The target is an Asp23/Gls24 family envelope stress response protein from Georgenia, or possibly one domain of it. The site is a mostly helical surface with neighboring loops, and the binder is a 125-residue nanobody.

Target sequence: MAEQRGAVRVTDRVVERIARTAVLQVDGVAPEGSTTGAIGGALGRTYPRVDCTVAGDHVRVSVEIEMLWPASAARVAREVQEAVADQLGRYAGLRADTVHVLVARVAAAAQEPRRVQ

Starting nanobody: QVQLVESGGGVVQPGRSLRLSCAASGSTSSIYYMGWYRQAPGKQRELVASINLLPNFINYADSVKGRFTISRDNSKNTMYLQMNSLKPEDTAVYYCYAETAILIGGRLYPEGDYWGQGTQVTVSS

Backbone model:
């Protein structure tokens, strides 16, 4: 069975990087490598996890994120969907027909209390 | 092809600063992503800080936020990591990393990924 179309998706790091950047720009998404204080991090999972399947000018995206409490899961998921679709269109010329977002973990902000935002 | 050469590592006391440099040479105009990763003995390599160039976006690991600053000098094709308030936990080999892409028919395609050979940072009293 020929896997040329599947192999393109596996080696398309530019598409993955654009999508990952879009995810990380959304307020309430935990940054890469932020799982060190959480009990689930012992299994080696690193968030965000991004899968992109490219077919022609179209892309299907699945995203798993860690969200920072007390952010709204509904708002974060919606903003992730919108940001991923926008950035892939803008920088990769791809139409993101489907952006599936899973909030896989919720973590509290680990920072010391500071008076200023 | 891109070559990456790190410099600036060393041994310092806790609370002191170091500045790492990563000089990129070769087909550097194709670089769209650069970052610093580190690996302590017995641990997995982890992201410290990164710069995306499309669009311009900087990300930091939680453990270094507020202490480390990543930057890039466009004219010298050099990325920097300013490391302030160093802790023993920052002891690791620090690696420079870059990804390149090419534009074909209006779409970007990945071209390659590249690692430097690493520079040791040791923070000890």
């Amino acid at each position: 069975m020929a896997e040329q179309r599947g192999a393109v998706r596996v080696t398309d790091r530019v598409v993955e990087r654009i999508a990952r950047t879009a995810v990380l720009q959304v307020d309430g998404v935990a940054p890469e490598g932020s799982t060190t204080g959480a009990i689930g991090g012992a299994l080696g999972r690193t968030y965000p996890r991004v899968d992109c399947t490219v077919a022609g000018d179209h892309v299907r995206v699945s995203v798993e994120i860690e969200m920072l409490w007390p952010a709204s899961a509904a708002r974060v998921a919606r903003e992730v969907q919108e940001a991923v679709a926008d950035q892939l269109g803008r920088y990769a010329g791809l139409r993101a027909d489907t952006v599936h977002v899973l909030v896989a973990r919720v973590a509290a902000a680990a920072q010391e209390p500071r008076r200023v935002q | 092809q891109v070559q990456l050469v790190e410099s600036g590592g060393g041994v310092v006391q806790p609370g002191r600063s170091l500045r790492l440099s990563c000089a990129a040479s070769g087909s550097t105009s194709s670089i769209y992503y650069m970052g610093w990763y580190r690996q302590a003995p017995g641990k997995q390599r982890e992201l410290v800080a990164s710069i995306n160039l499309l669009p311009n976006f900087i990300n930091y690991a939680d453990s270094v936020k507020g202490r480390f600053t990543i930057s890039r000098d466009n004219s010298k094709n050099t990325m920097y990591l300013q490391m302030n308030s160093l802790k023993p936990e920052d002891t690791a080999v620090y690696y420079c990393y870059a990804e390149t892409a090419i534009l074909i028919g209006g779409r970007l395609y990945p071209e390659g990924d590249y690692w430097g050979q690493g520079t040791q940072v040791t923070v000890s009293s």

Numbering runs sequentially along each chain, rather than by an antibody scheme. At the start, the binder's CDR1 and CDR3 loops meet target Arg13, Val14 and Arg17. CDR2 lies against target Thr21, Leu24, Gln25 and Tyr91, while the framework touches the target loop around Glu32.

Every structure and outcome here is computed, with no experimental confirmation. Each round makes several binder swaps in the running best, so no swap is tested alone.

## Round 1

N52F + P110Y: predicted binding improves greatly over the starting design. In CDR2, binder Asn52 hydrogen-bonds to target Thr21; Phe52 gives up that bond but spreads across Arg17, Ile18 and Thr21. In CDR3, Tyr110 loses proline's contact with target Val14 but hydrogen-bonds to Arg13 and, through backbone, Asp12. Broader packing and new bonds may both help. This becomes the running best.

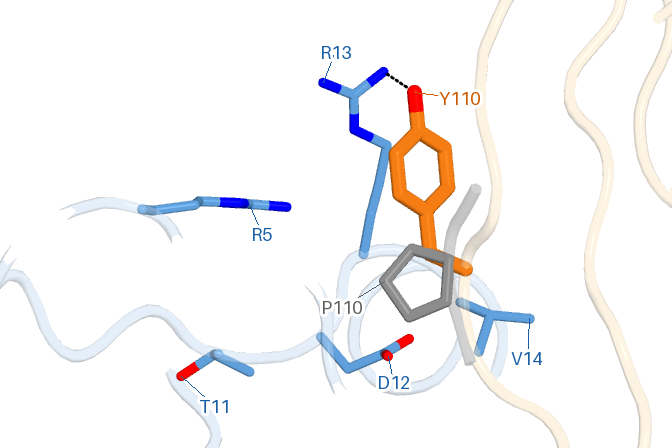
P110Y near target Asp12, Arg13 and Val14, with the old side chain gray, the new one orange and target residues blue. In every panel, a dashed line is a polar contact in that particular model; some don't hold up in repeat predictions, and the text doesn't count them.

## Round 2

If L54Y + N59D + G106L + L108I is engineered into this binder, the target is predicted to find it a far looser partner. Binder Leu54 normally rests on target Tyr91 and Leu108 on Val14, while Asn59 grazes Glu32 and Gly106 skims Ala92 and Gly93. Crowding, or repulsion between Asp59 and target Glu32, could be responsible, but the variant has no reliable pose to check.

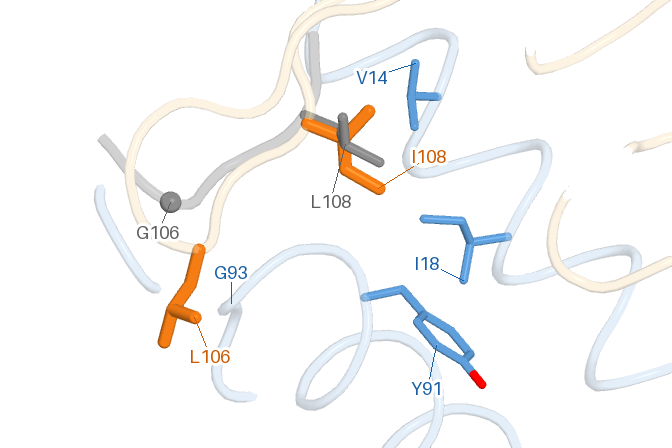
L108I and G106L with target Val14, Ile18, Tyr91 and Gly93.

## Round 3

Mutant R107K + Y109W; predicted target binding is sharply diminished. Binder Arg107 hydrogen-bonds to the backbone of target Gly56 and leans on Leu94, while Tyr109 only brushes Asp12 and Val14. Both swaps look conservative, yet the complex becomes uncertain, and the old contacts do not say why.

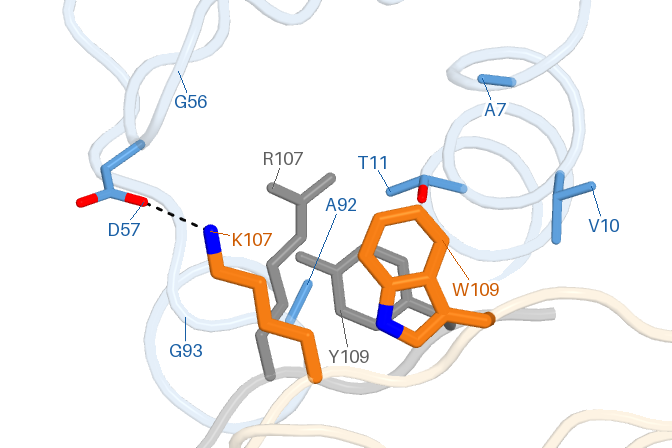
R107K and Y109W with target Thr11, Gly56 and Ala92.

## Round 4

In the Y32L + P55L variant, the modelled interaction with the target is weakened. In CDR1, binder Tyr32 covers target Val14 and Arg17, whereas Leu32 makes no lasting contact. Leu55 keeps proline's contact with target Tyr91 and adds Thr21. The lost aromatic packing seems the likelier cost.

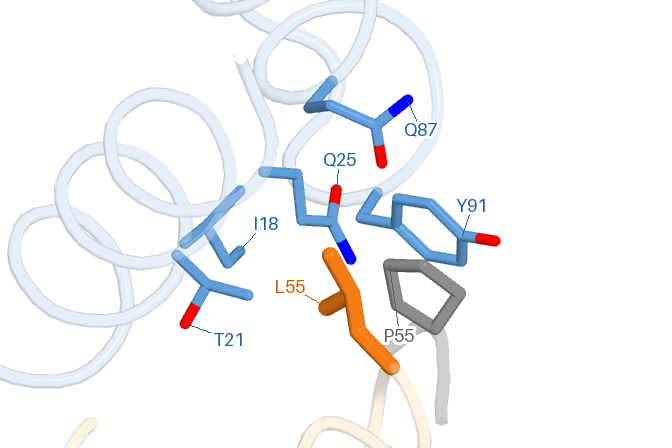
P55L with target Thr21, Gln25 and Tyr91.

## Round 5

Y32R + Y33F + Y110N + D113S: predicted binding deteriorates badly versus the running best, with no dependable pose. The swaps remove binder Asp113's salt bridge and Tyr110's ring at target Arg13, and alter both CDR1 tyrosines at Arg17. Putting binder Arg32 beside this positive patch may add repulsion.

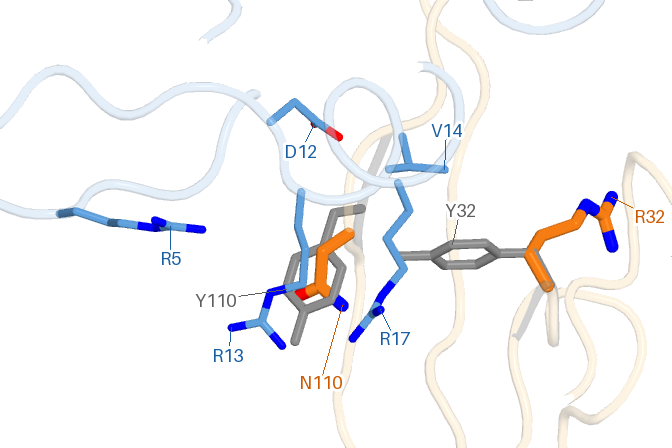
Y110N and Y32R laid onto the earlier pose, near target Arg13, Val14 and Arg17.

## Round 6

With Y32M + L54M + N56A + F57W, the binder is expected to be a much looser partner. Flexible methionines replace binder Tyr32, on target Val14 and Arg17, and Leu54, on Tyr91. Asn56 hardly reaches target Gln25, but Phe57 lies across Thr21, Leu24 and Gln25, where tryptophan may fit poorly. No trustworthy pose separates these effects.

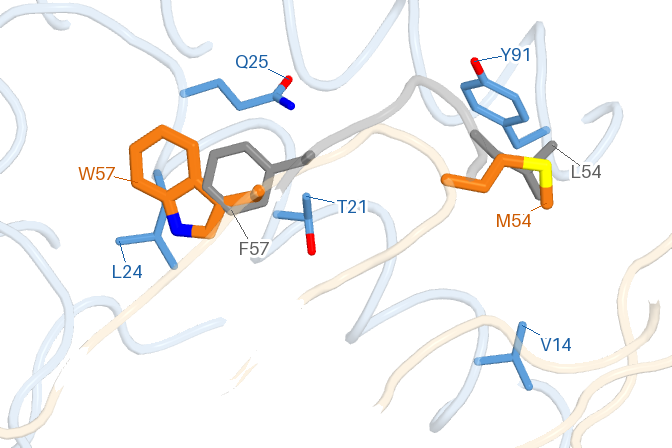
F57W and L54M with target Thr21, Leu24, Gln25 and Tyr91.

## Round 7

Mutant Y32I + Y33N + F52N + L108R; computed binding falls steeply, and the binder's placement is unresolved. All three binder rings lying against target Arg17 disappear, and Leu108, on target Val14, becomes charged. Aromatic faces pack well along arginine, so losing them together is plausibly costly.

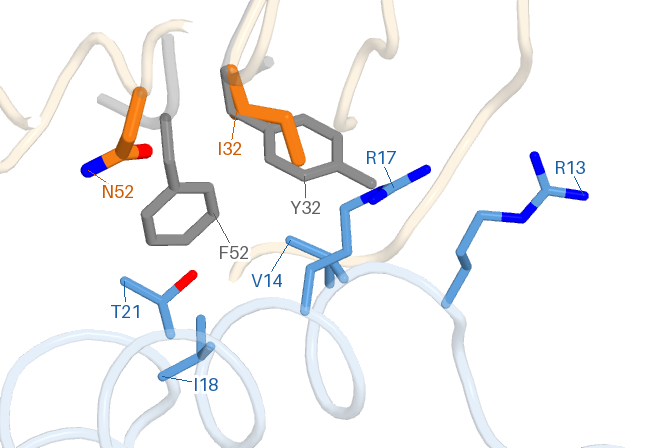
F52N and Y32I laid onto the earlier pose, near target Val14, Arg17, Ile18 and Thr21.

## Round 8

In the R107W + Y110W variant, the predicted interaction is greatly weakened. Binder Arg107's bond to target Gly56 and Tyr110's bond to Arg13 both depend on residues now replaced by tryptophan. The bulk may be hard to accommodate, though no convincing pose emerges to show it.

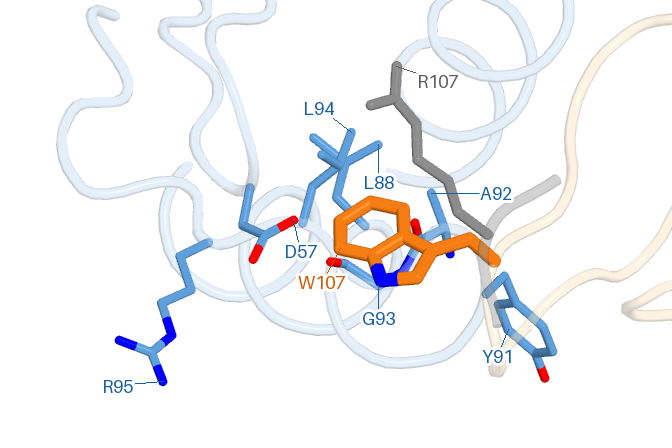
R107W laid onto the earlier pose, near target Tyr91, Gly93 and Leu94.

## Round 9

P55E + F57K + I104R + R107F: predicted binding improves over the running best, and the pose shifts. Where binder Pro55 only packed on target Tyr91, Glu55 also hydrogen-bonds to it and forms a salt bridge with Arg90. Lys57 keeps phenylalanine's contacts with target Thr21 and Gln25, loses Leu24 and bonds to Gln87.

Binder Phe107 leaves target Gly56 and Leu94 to lie along Arg90 through Gly93, while position 104 has no stable contact before or after. Binder Phe52 now reaches Tyr91 too. A better match around target Arg90 and Tyr91 probably explains the gain, and all four swaps carry forward.

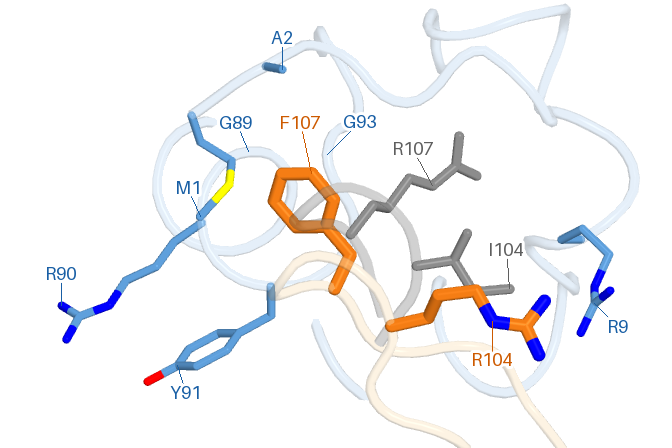
R107F and I104R with target Gly89, Arg90, Tyr91 and Gly93.

## Round 10

If E55K + I58L + E99W + F107L is introduced, the target is predicted to find a far looser partner, with no settled pose. Binder Glu55 and Glu99 can no longer pair with target Arg90 and Arg17, and Lys55 may repel Arg90. The swaps also remove Phe107's ring from target Tyr91 and alter Ile58, which makes a backbone bond with Gln25.

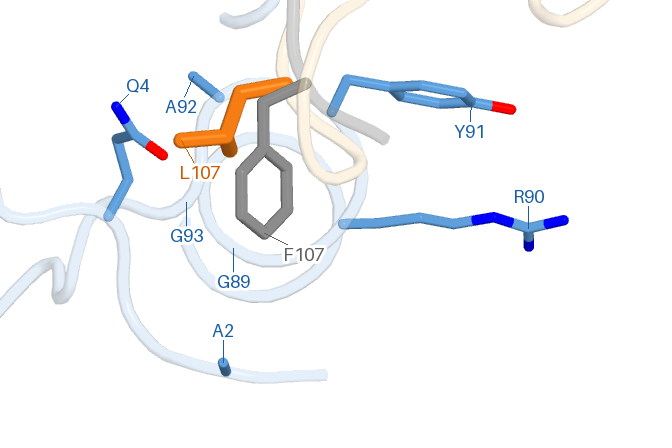
F107L laid onto the earlier pose, near target Arg90, Tyr91, Ala92 and Gly93.

## Round 11

Mutant E99D + A101V + Y110W + D113W; modelled binding is strongly diminished, and the docking is uncertain. Shortening binder Glu99 may strain its salt bridge to target Arg17, while replacing Asp113 removes the one to Arg13. Extra bulk at Tyr110 and Ala101, both near target Val14, could compound this.

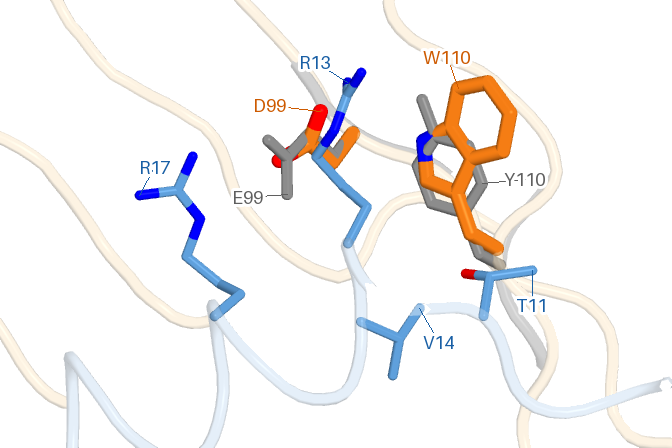
Y110W and E99D laid onto the earlier pose, near target Arg13, Val14 and Arg17.

## Round 12

In the F52W + K57L variant, the predicted interaction is much weaker and the pose moves. Binder Trp52 touches the same target residues as phenylalanine, but Leu57 loses lysine's Gln87 bond and Thr21 contact, keeping only Gln25. Binder Ile58's backbone bond to target Gln25 also goes. The lost polar contacts may matter, as may the larger ring nudging CDR2.

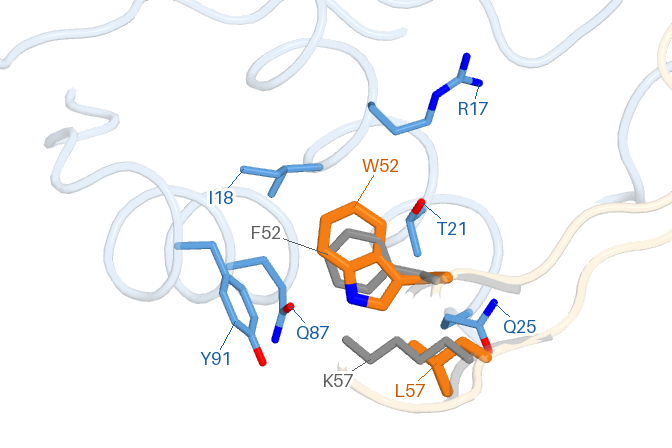
F52W and K57L with target Arg17, Thr21, Gln25, Gln87 and Tyr91.

## Round 13

E55I + R104I: predicted binding drops far below the running best, without a credible pose. Binder position 104, which had no steady target contact, simply regains its original residue. Suspicion therefore falls on Ile55, whose side chain can neither pair with target Arg90 nor hydrogen-bond to Tyr91 as glutamate does.

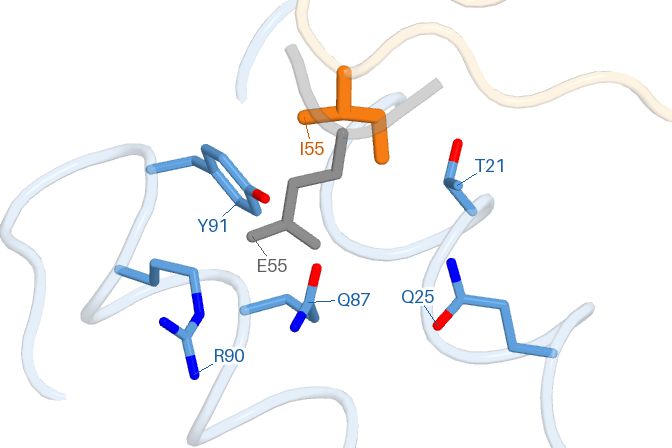
E55I with target Gln87, Arg90 and Tyr91.

## Round 14

With Y33R + F107N + L108I + Y110L, the target is expected to find a much looser partner. The binder loses rings at target Arg17 (Tyr33), Tyr91 (Phe107) and Arg13 (Tyr110). Leu108, which touches target Val14 and bonds backbone to backbone with Tyr91, changes shape too. No pose is reliable, but disturbing both ends of the site probably asks too much.

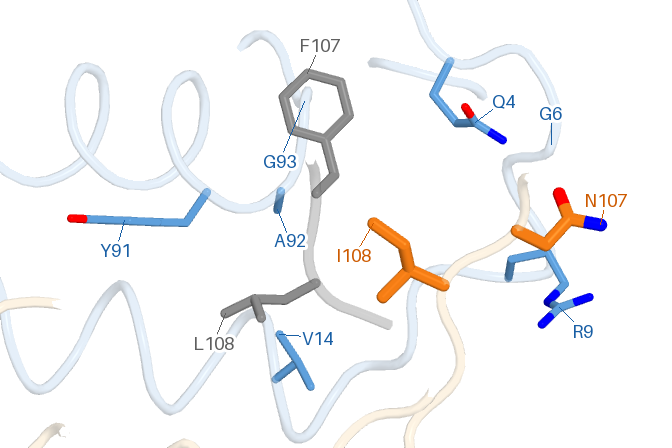
F107N and L108I laid onto the earlier pose, near target Val14, Tyr91 and Gly93.

## Round 15

Mutant Y33H + F52L + N59I + Y97K; computed binding is heavily diminished, leaving the pose in doubt. Binder Tyr33 and Phe52 shrink against target Arg17, and Ile59 cannot keep asparagine's side-chain bonding near Gln25. Binder Tyr97 only skirts target Arg13 and Arg17, but a lysine there could be repelled.

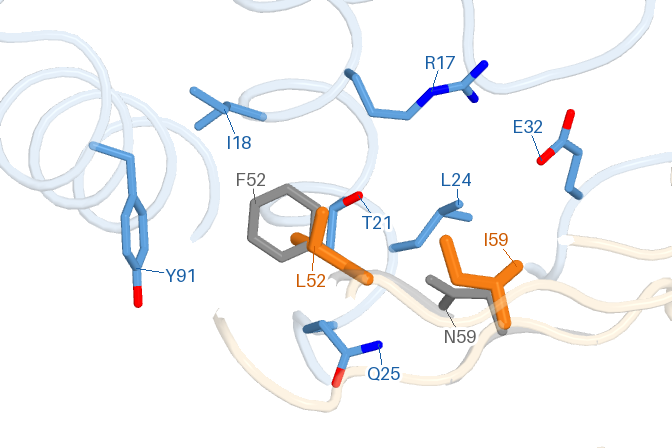
F52L and N59I laid onto the earlier pose, near target Arg17, Thr21, Leu24 and Gln25.

## Round 16

In the L54I + K57R variant, the modelled interaction is weakened. Binder Ile54 still rests on target Tyr91. Arg57 keeps Thr21 and Gln25 but loses lysine's bond to target Gln87. Elsewhere, binder Phe52 slips off Tyr91 and Tyr110 loses its bond to Arg13. Side-chain shape seems to matter even when charge is preserved.

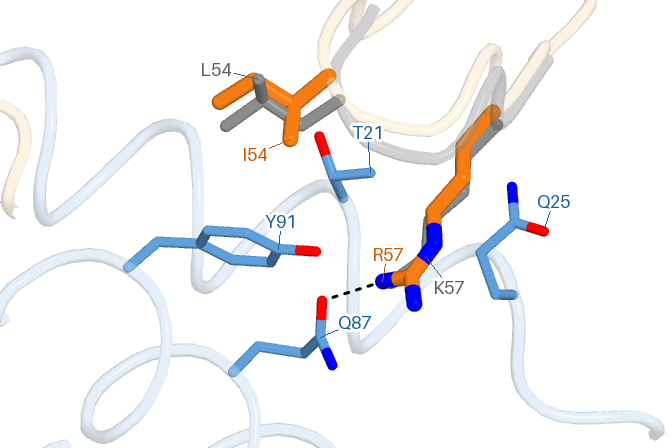
K57R and L54I with target Thr21, Gln25, Gln87 and Tyr91.

## Round 17

R104D + Y110D: predicted binding improves over the running best. Binder Asp110 keeps tyrosine's packing on target Arg13 and Val14 and turns its hydrogen bond to Arg13 into a salt bridge. Binder Asp113 gains packing on that arginine too. Position 104 still makes no lasting contact, so the new bridge is the likelier cause, although the added negative charge at 104 could contribute. Both swaps are kept.

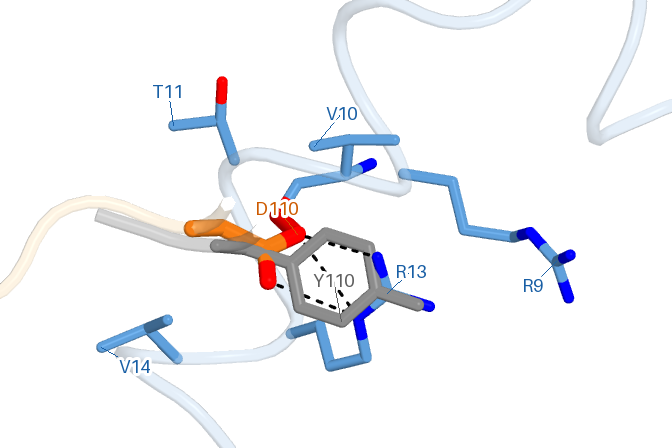
Y110D with target Thr11, Arg13 and Val14.

## What the target wants

The overall best comes from round 17 and is predicted to bind far better than the start, with a confidently modelled interface. Its net changes are N52F + P55E + F57K + I104D + R107F + P110D.

Final nanobody: QVQLVESGGGVVQPGRSLRLSCAASGSTSSIYYMGWYRQAPGKQRELVASIFLLENKINYADSVKGRFTISRDNSKNTMYLQMNSLKPEDTAVYYCYAETAILDGGFLYDEGDYWGQGTQVTVSS

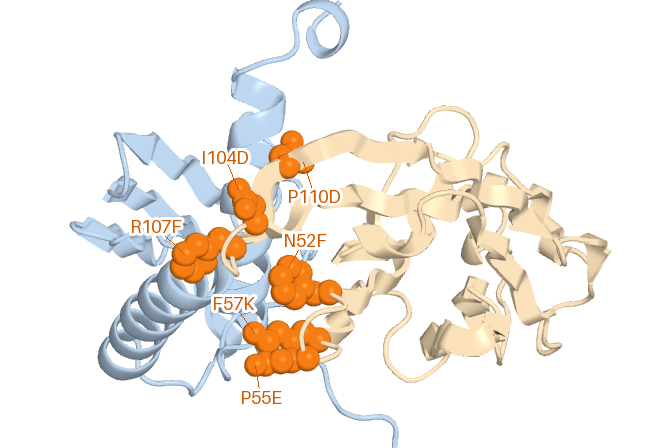
The final complex, with the target pale blue, the binder pale orange and side chains that differ from the start as orange spheres.

The predictions favor acidic binder residues facing the target's arginines: Asp110 and Asp113 at Arg13, Glu99 at Arg17, and Glu55 at Arg90. They also favor moderately sized rings, with binder Tyr32 and Tyr33 on target Arg17, Phe52 spanning Arg17, Ile18, Thr21 and Tyr91, and Phe107 along Arg90 through Gly93. Binder Leu54 and Leu108 support the contact with target Tyr91, while Lys57 and Asn59 supply hydrogen bonds to Gln87 and Gln25.

They argue against stripping those rings or acids, and against positive charge directly facing the arginines. Every variant that introduced tryptophan fared much worse, and even conservative combinations lost ground. Because swaps always came in groups, these patterns are firmer than the verdict on any single residue.